Minibinder mutants against DNA polymerase III subunit chi

The target was DNA polymerase III subunit chi from Ectothiorhodospiraceae, possibly a single domain of it.

Target sequence: MAQTPRIDFYVLTTVAAAARELFCCRLTEKAYRQGYRVFILTGDKALTQALDLQLWTFRAGSFVPHATLGQADDEPVVLGEQPPRLAVDLLINLAAHCPNHWQRLSRIAEIVTQQPESLELARERFRCYRNDGAQPTYHRLAPP

Starting minibinder sequence: MTKEELEKIYEKFVEEGGGEEEKEKFLKALRELAEEDLEYVRDFLSAALAENPSESLFDVVEELMEEYVGESKRVKYLLRQVKRRFKEWKKRQ

Predicted structure:
């Protein structure tokens, strides 16, 4: 069946960049346990390195099989600075702009903090998706 | 083997700097618990590597996971990650 892009914006109640990273790790683990192939688009090498380690450590006893794009073989979770060529079920976008060729993806998760710059960039990405015909959805989240 | 007993053996292994005697005690405990709950042991070792990386700990994890690599895709992935982490860790020493 043809899949249309499902785009979810998860709006956190905090300004902390660390909360965005933690939410990314938790969402990734949830998706992985549900059988999803996940790509985390970081747009930034330092963020790739930080998340590569955090996926090991964010929750005691967690294990999320993952690799960076340059090291990946058949791992269900891959991280990279540029959009993947491989097929994925979920792309988590941590980069500043809409991913190139996002229309071909099945599902996109966006994570937004209350930091003013984060909000401004998120509005730009929301407009990018809307201007090309997508119907992104907001989810306002309380902390667990 | 209980999870509490494993934790004590691990703490001793770390305190003693990963010496051969404590490494063998750790491996024995890990093997015993892995027969009952491989998933727990896998997750335990992943956390241990993140918390207290050392050449002896990488050796333990690699040795144990090689024994199970044919039984689980998750063990295959862990072994692959351990080998990559060890190479990265060694470069930074």
């Amino acid at each position: 069946m043809a899949q249309t892009p499902r785009i979810d914006f998860y709006v956190l109640t905090t300004v902390a960049a660390a909360a965005r990273e933690l939410f990314c790790c938790r969402l990734t683990e949830k998706a992985y346990r549900q059988g999803y192939r996940v790509f985390i688009l970081t747009g930034d090498k330092a963020l790739t390195q930080a998340l590569d380690l955090q996926l090991w450590t964010f929750r005691a006893g967690s294990f999320v099989p993952h690799a960076t794009l340059g090291q990946a073989d058949d791992e269900p979770v891959v991280l990279g600075e540029q959009p993947p060529r491989l097929a994925v079920d979920l792309l988590i976008n941590l980069a500043a702009h809409c991913p190139n060729h996002w229309q071909r993806l099945s599902r996109i998760a966006e994570i937004v903090t209350q930091q003013p710059e984060s909000l401004e960039l998120a509005r730009e990405r929301f407009r990018c998706y809307r201007n090309d015909g997508a119907q992104p959805t907001y989810h306002r989240l309380a902390p667990p | 083997m209980t999870k509490e007993e494993l934790e004590k053996i691990y703490e001793k292994f770390v305190e003693e700097g990963g010496g051969e005697e404590e490494k063998e005690k750790f491996l024995k405990a890990l093997r015993e618990l892995a027969e009952e709950d491989l998933e727990y042991v896998r997750d335990f070792l992943s956390a241990a590597l993140a918390e207290n990386p050392s050449e002896s700990l990488f050796d333990v994890v690699e040795e144990l996971m090689e024994e199970y690599v044919g039984e689980s895709k998750r063990v295959k992935y862990l072994l692959r990650q351990v080998k990559r982490r060890f190479k990265e860790w060694k470069k930074r020493q």

All structures and outcomes here were predicted by computation, and none was measured in an experiment.

The first mutant changed R to K at position 42, in the binder's third helix. The starting design had no reliable pose, so R42 had no contacts to assign. Due to this mutation, the predicted interaction was greatly reinforced. K42 hydrogen bonded to the backbone of target W56 and S62 and lay against both residues and F63. Lysine's compact charged tip may have suited this spot, where a target helix gives way to a loop. This became the working design.

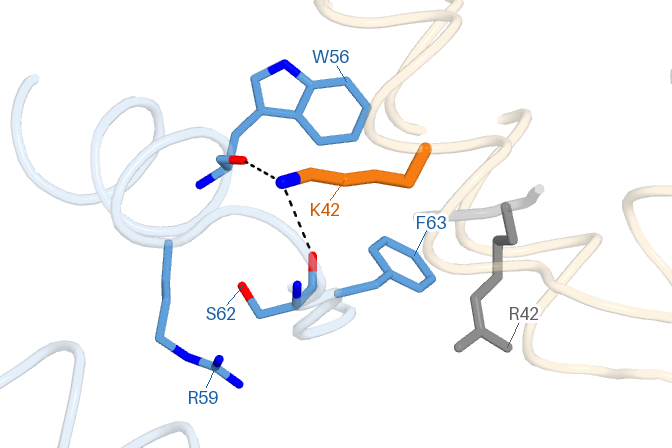
R to K at position 42 near target W56, R59, S62 and F63, with the old side chain gray, the new one orange and the target's residues blue. Only one of the repeated predictions is pictured each time, with dashes for its possible hydrogen bonds; only those that persist from model to model count as bonds in the text.

Next came E to N at position 51, in the same helix, where the glutamate had no consistent contact with the target. The model suggested that this variant bound much less strongly than the working design. N51 made no consistent contact either. Binder L38 and E39 left target F63 and G61, and K42 lost its bond to the W56 backbone, although some contacts formed elsewhere. Nothing at position 51 itself explained the result, and the mutation was dropped.

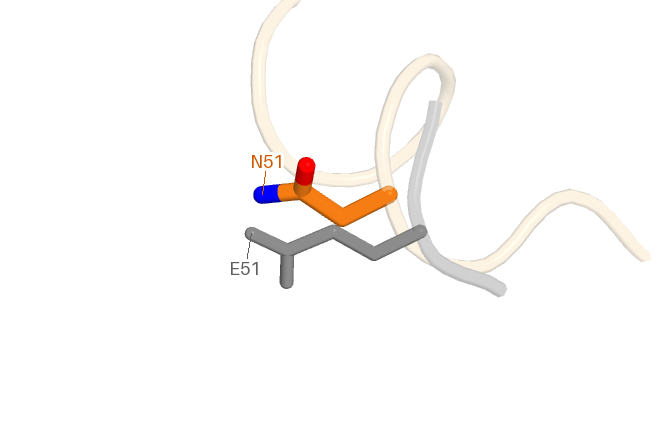
E to N at position 51, with the old binder overlaid on the new pose and no target residue near enough to draw.

In the binder's fifth helix, R was changed to K at position 85. The arginine had formed a salt bridge with target D52, hydrogen bonded to its backbone and rested against L53 and W56. The result was a large loss of predicted affinity, and no reliable pose remained. Keeping the charge was not enough, perhaps because lysine lacks the flat group that can both donate hydrogen bonds and lie against a ring. R85 stayed.

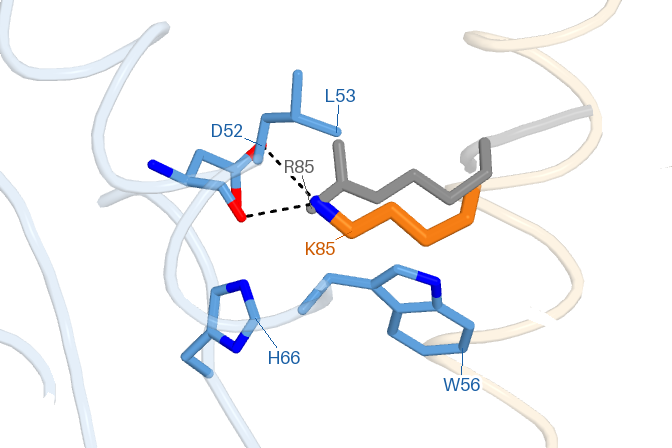
R to K at position 85, with target D52, L53, W56 and H66.

Another mutant changed R to K at position 84. Binder R84 had touched target Q71, bonded to its backbone and formed a salt bridge with E75. Against the working design, the mutant was predicted to lose heavily on binding. It could not be placed on the target with confidence. Arginine's reach and multiple donors probably let it span sites that lysine could not, and R84 was retained.

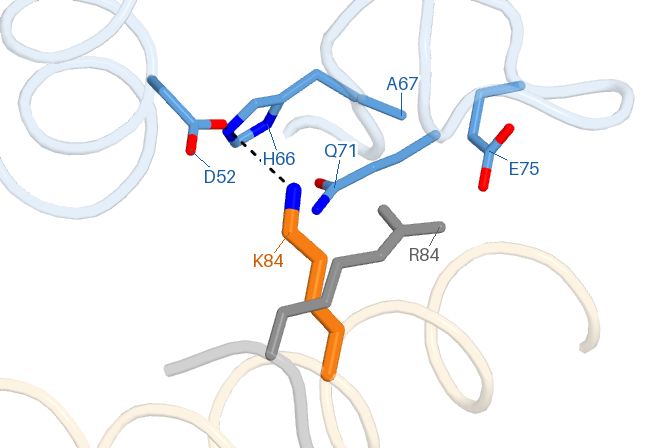
R to K at position 84, with target H66, Q71 and E75 among the residues shown.

L was then changed to F at position 78, where the binder's leucine sat against target W56 and F63. Binding-wise, the variant was predicted to be severely impaired. No dependable pose emerged. A rigid ring may have been hard to fit beside the two target aromatics in this version of the interface. The working design kept L78.

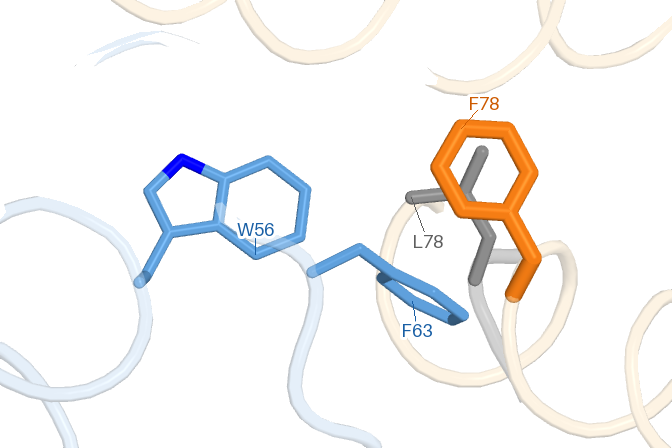
L to F at position 78, with target W56 and F63.

Back in the third helix, S was changed to V at position 46. The serine had touched target W56 and hydrogen bonded to it. Due to this mutation, the modelled interaction was undermined. V46 still touched W56 but could not make the hydrogen bond, and binder K42 lost its own bond to that residue's backbone. The position seemed to benefit from a polar group, so the valine was not kept.

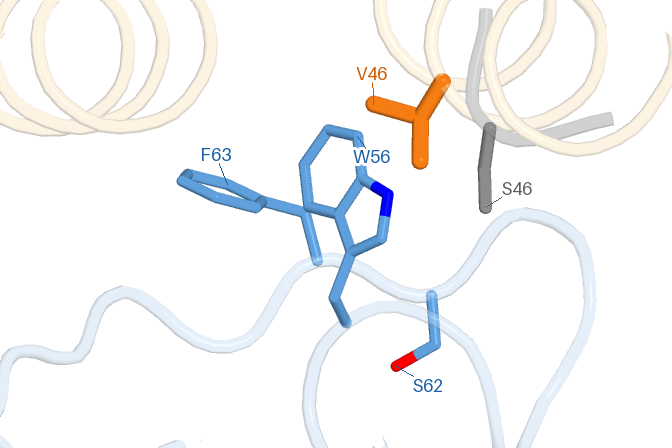
S to V at position 46, with target W56, S62 and F63 and the old binder overlaid on the new pose.

The next mutant combined E to V at position 39, K to E at position 42, R to Q at position 74 and L to M at position 78. Binder E39 had touched target G61 and S62, K42 had bonded to the W56 and S62 backbone, R74 had hydrogen bonded to Y32, and L78 had touched W56 and F63. In the prediction, this variant appeared to bind far less strongly than the working design. V39 and E42 had no lasting contacts, while Q74 and M78 touched only target F63. Glutamate cannot donate hydrogen bonds to backbone carbonyls as lysine does, which was a plausible cause, but the mutations could not be separated. None was carried forward.

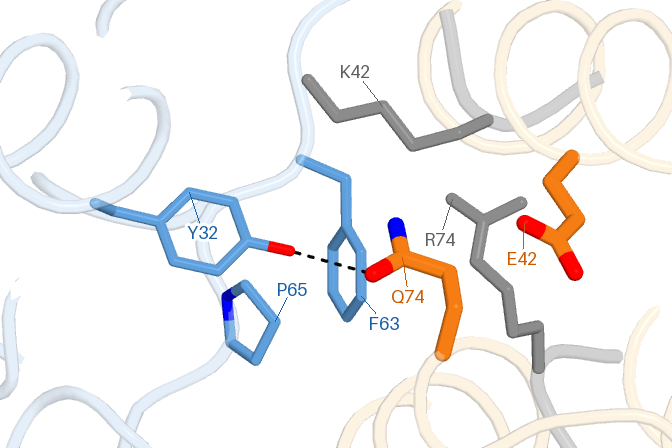
K to E at position 42 and R to Q at position 74, with target Y32, F63 and P65 and the old binder overlaid on the new pose.

Q was changed to L at position 81, in the fifth helix. The glutamine had rested on target W56 and hydrogen bonded to H66. This gave a steep fall in predicted affinity. L81 touched both residues but made no hydrogen bond, and the binder shifted on the target, losing the bond from K42 to the W56 backbone. The polar link to H66 had probably helped fix the pose. The leucine was discarded.

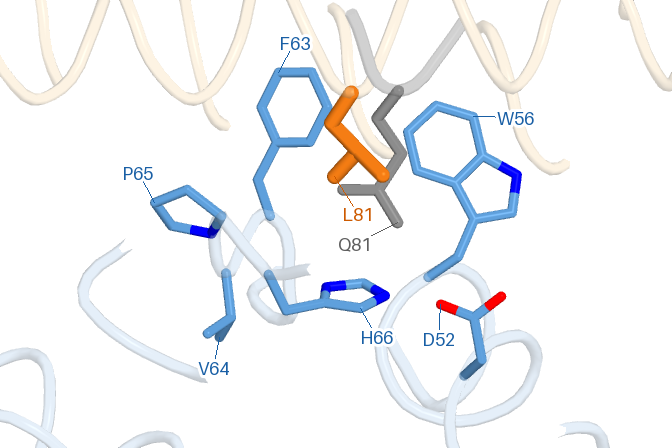
Q to L at position 81, with target W56, F63 and H66 among the residues shown.

The same glutamine, with its contacts to target W56 and H66, was replaced in a mutant with Q to R at position 81. Against the working design, it was expected to lose on binding by a wide margin. The model found no convincing pose. Arginine can donate hydrogen bonds, but it may have been too long or too charged for this space. Q81 remained.

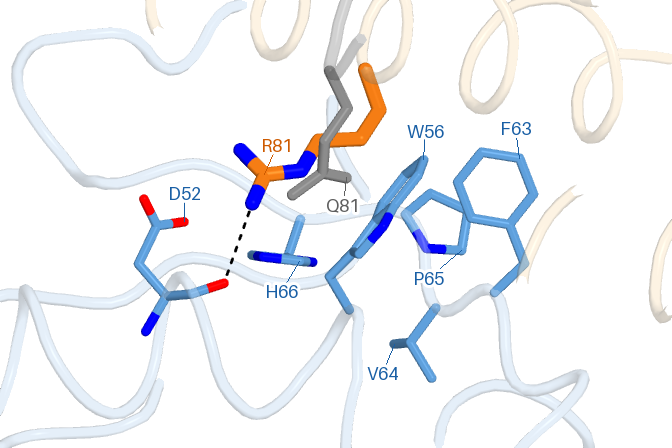
Q to R at position 81, with target W56, F63 and H66 among the residues shown.

Another mutant combined K to R at position 42, S to K at position 46, R to M at position 74 and Y to L at position 77. Binder K42 had bonded to the backbone of target W56 and S62, S46 to W56, and R74 to Y32. Y77 had lain across target F63, P65 and D74 through P76, bonding to the D74 backbone. Binding-wise, the variant was predicted to be improved. R42 had no regular contact, but K46, one helical turn along, bonded to the backbone of target W56, R59, A60 and S62. M74 and L77 both met target F63 and P65, and L77 also touched E75. The new lysine seemed to take over the role of K42 while the nonpolar pair covered an oily patch, though no single mutation could be credited. This became the working design.

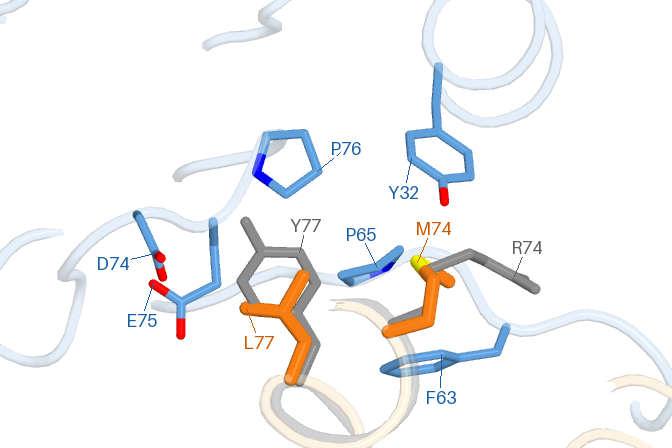
Y to L at position 77 and R to M at position 74, with target Y32, F63, P65, D74, E75 and P76.

L to F at position 78 was tried again in this background, where the leucine still touched target W56 and F63. With this mutation, the predicted interaction was essentially undisturbed. F78 kept both contacts. Binder R42 and D43 reached target F63 and G61, while K46 and E51 lost contacts with A60 and L49 left W56. The contrast with the earlier attempt suggested that room for the ring depended on its neighbors. L78 stayed.

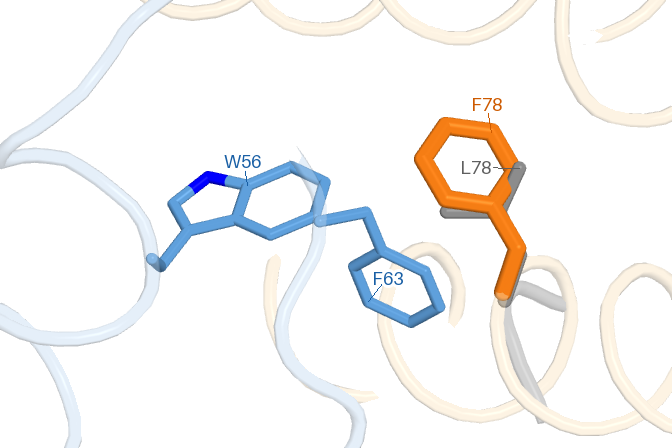
L to F at position 78, with target W56 and F63.

E was changed to K at position 88, in the fifth helix, where the glutamate sat near the like charge of target D52. The prediction suggested that this variant bound less strongly than the working design. K88 did form a salt bridge with D52, but binder K46, L49 and E51 lost contacts around target W56 and A60. The same losses had been tolerated in the previous mutant, so the contacts did not fully explain the outcome. E88 was kept.

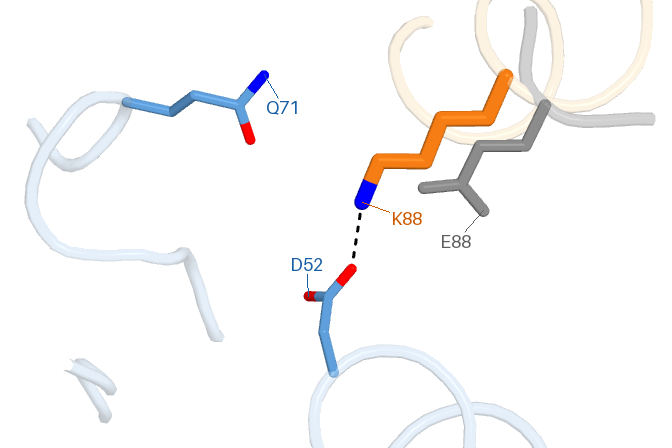
E to K at position 88, with target D52 and Q71.

In the third helix, A was changed to Q at position 47. The alanine had touched target A60. The mutant showed a loss of predicted affinity. Q47 touched target A60 and G61, and its backbone hydrogen bonded to that of A60. These added contacts did not account for the loss, though a long, flexible side chain may have been costly so close to the loop. The working design retained A47.

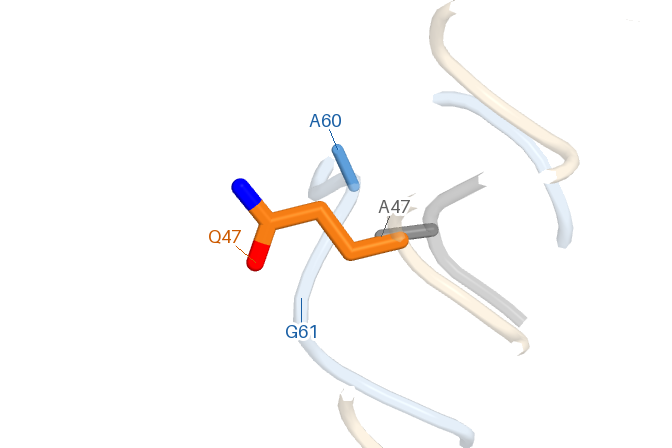
A to Q at position 47, with target A60 and G61.

One turn along, A was changed to V at position 50, where the alanine only grazed target W56. Against the working design, this mutant likely won on predicted binding. V50 nestled against target W56, T57 and A60, and binder A47 gained a backbone hydrogen bond with A60. The extra methyl groups probably filled a small gap between the target's helix and loop. The mutation joined the working design.

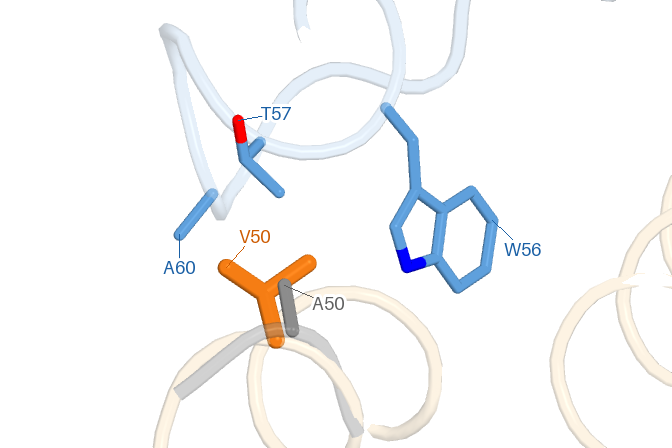
A to V at position 50, with target W56, T57 and A60.

K was changed to Y at position 73, in the fifth helix. The lysine had made only glancing contact with target D74. Binding-wise, the variant was predicted to be about unchanged. Y73 lay against D74 and hydrogen bonded to its side chain and backbone. Bonds at the edge of an interface compete with water, which may be why these added little. The mutation was not adopted.

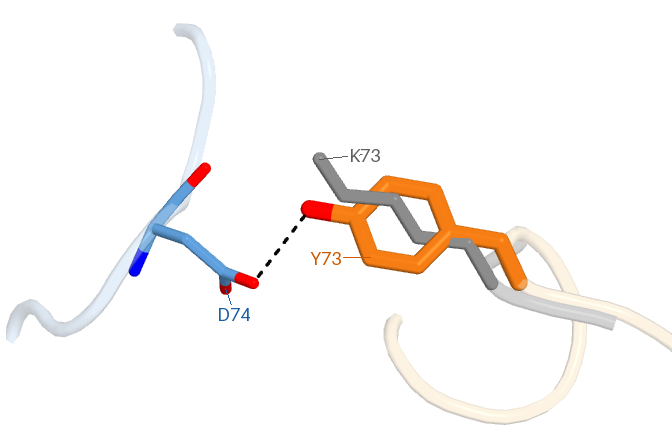
K to Y at position 73, with target D74.

The next mutant changed R to Y at position 84. By then, the arginine touched target Q71 and bonded to the backbone of H66. Due to this mutation, the computed interaction was weakened. Y84 merely brushed target D52, and binder R80 lost its packing against E75. Like lysine earlier, tyrosine seemed unable to match arginine's reach to the target backbone. R84 stayed.

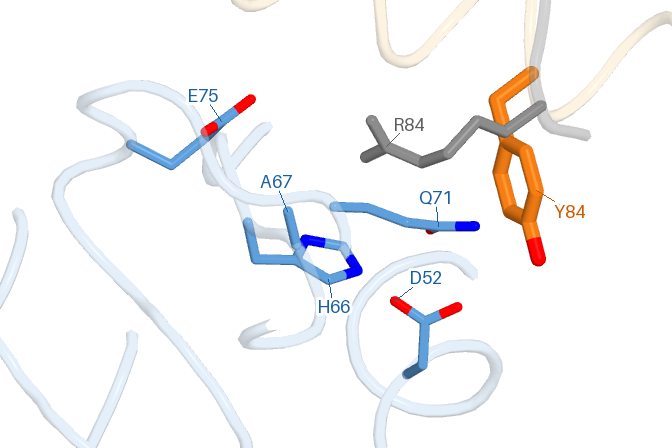
R to Y at position 84, with target D52, H66, A67, Q71 and E75.

A further mutant combined E to F at position 51, L to F at position 78, Q to T at position 81 and R to H at position 85. Binder E51 had touched target A60, and L78 and Q81 had touched W56 and F63. Q81 had also hydrogen bonded to H66, and R85 had touched W56 and formed a salt bridge with D52. In the model, this variant seemed to bind about as strongly as the working design. F51 stayed on target A60, F78 touched only F63, and T81 touched W56 and F63. H85 lacked the salt bridge but still met D52 and W56, and it hydrogen bonded to H66. It may have supplied the link that position 81 had lost, although the individual effects were unresolved. The set was not carried forward.

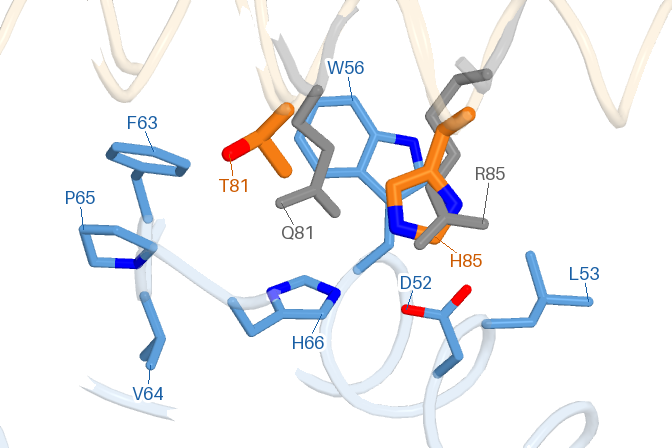
R to H at position 85 and Q to T at position 81, with target D52, W56, F63 and H66 among the residues shown.

The best design overall carried S to K at position 46, A to V at position 50, R to M at position 74 and Y to L at position 77, with position 42 back to its original R. It had a confidently modelled interface and was predicted to bind far better than the starting design.

Final sequence: MTKEELEKIYEKFVEEGGGEEEKEKFLKALRELAEEDLEYVRDFLKAALVENPSESLFDVVEELMEEYVGESKMVKLLLRQVKRRFKEWKKRQ

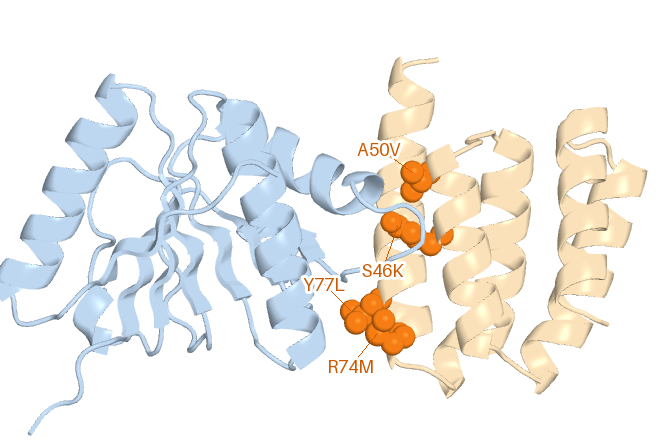
The final complex, with the target pale blue, the binder pale orange and side chains that differ from the start as orange spheres.

Overall, the predictions favored a binder whose third and fifth helices covered target W56 and F63. On the third helix, they favored a lysine reaching the backbone of the target's W56 to S62 stretch, from position 46 in the best design, with a small alanine at 47 and nonpolar L49 and V50 against W56. On the fifth, they favored nonpolar M74, L77 and L78 over target F63 and its neighbors P65 and W56. Polar contacts completed the interface, with binder Q81 and R84 bonding to target H66, R85 pairing with D52, and R80 facing the acidic D73 to E75.

The predictions disfavored valine at binder position 46, glutamine at 47, asparagine at 51, leucine or arginine at 81, lysine or tyrosine at 84, and lysine at 85 or 88. Phenylalanine at 78 was tolerated only in the later designs, and threonine at 81 and histidine at 85 were tested only together. Additional polar contacts at the rim brought no predicted gain, whereas filling the small gap beside target W56 did.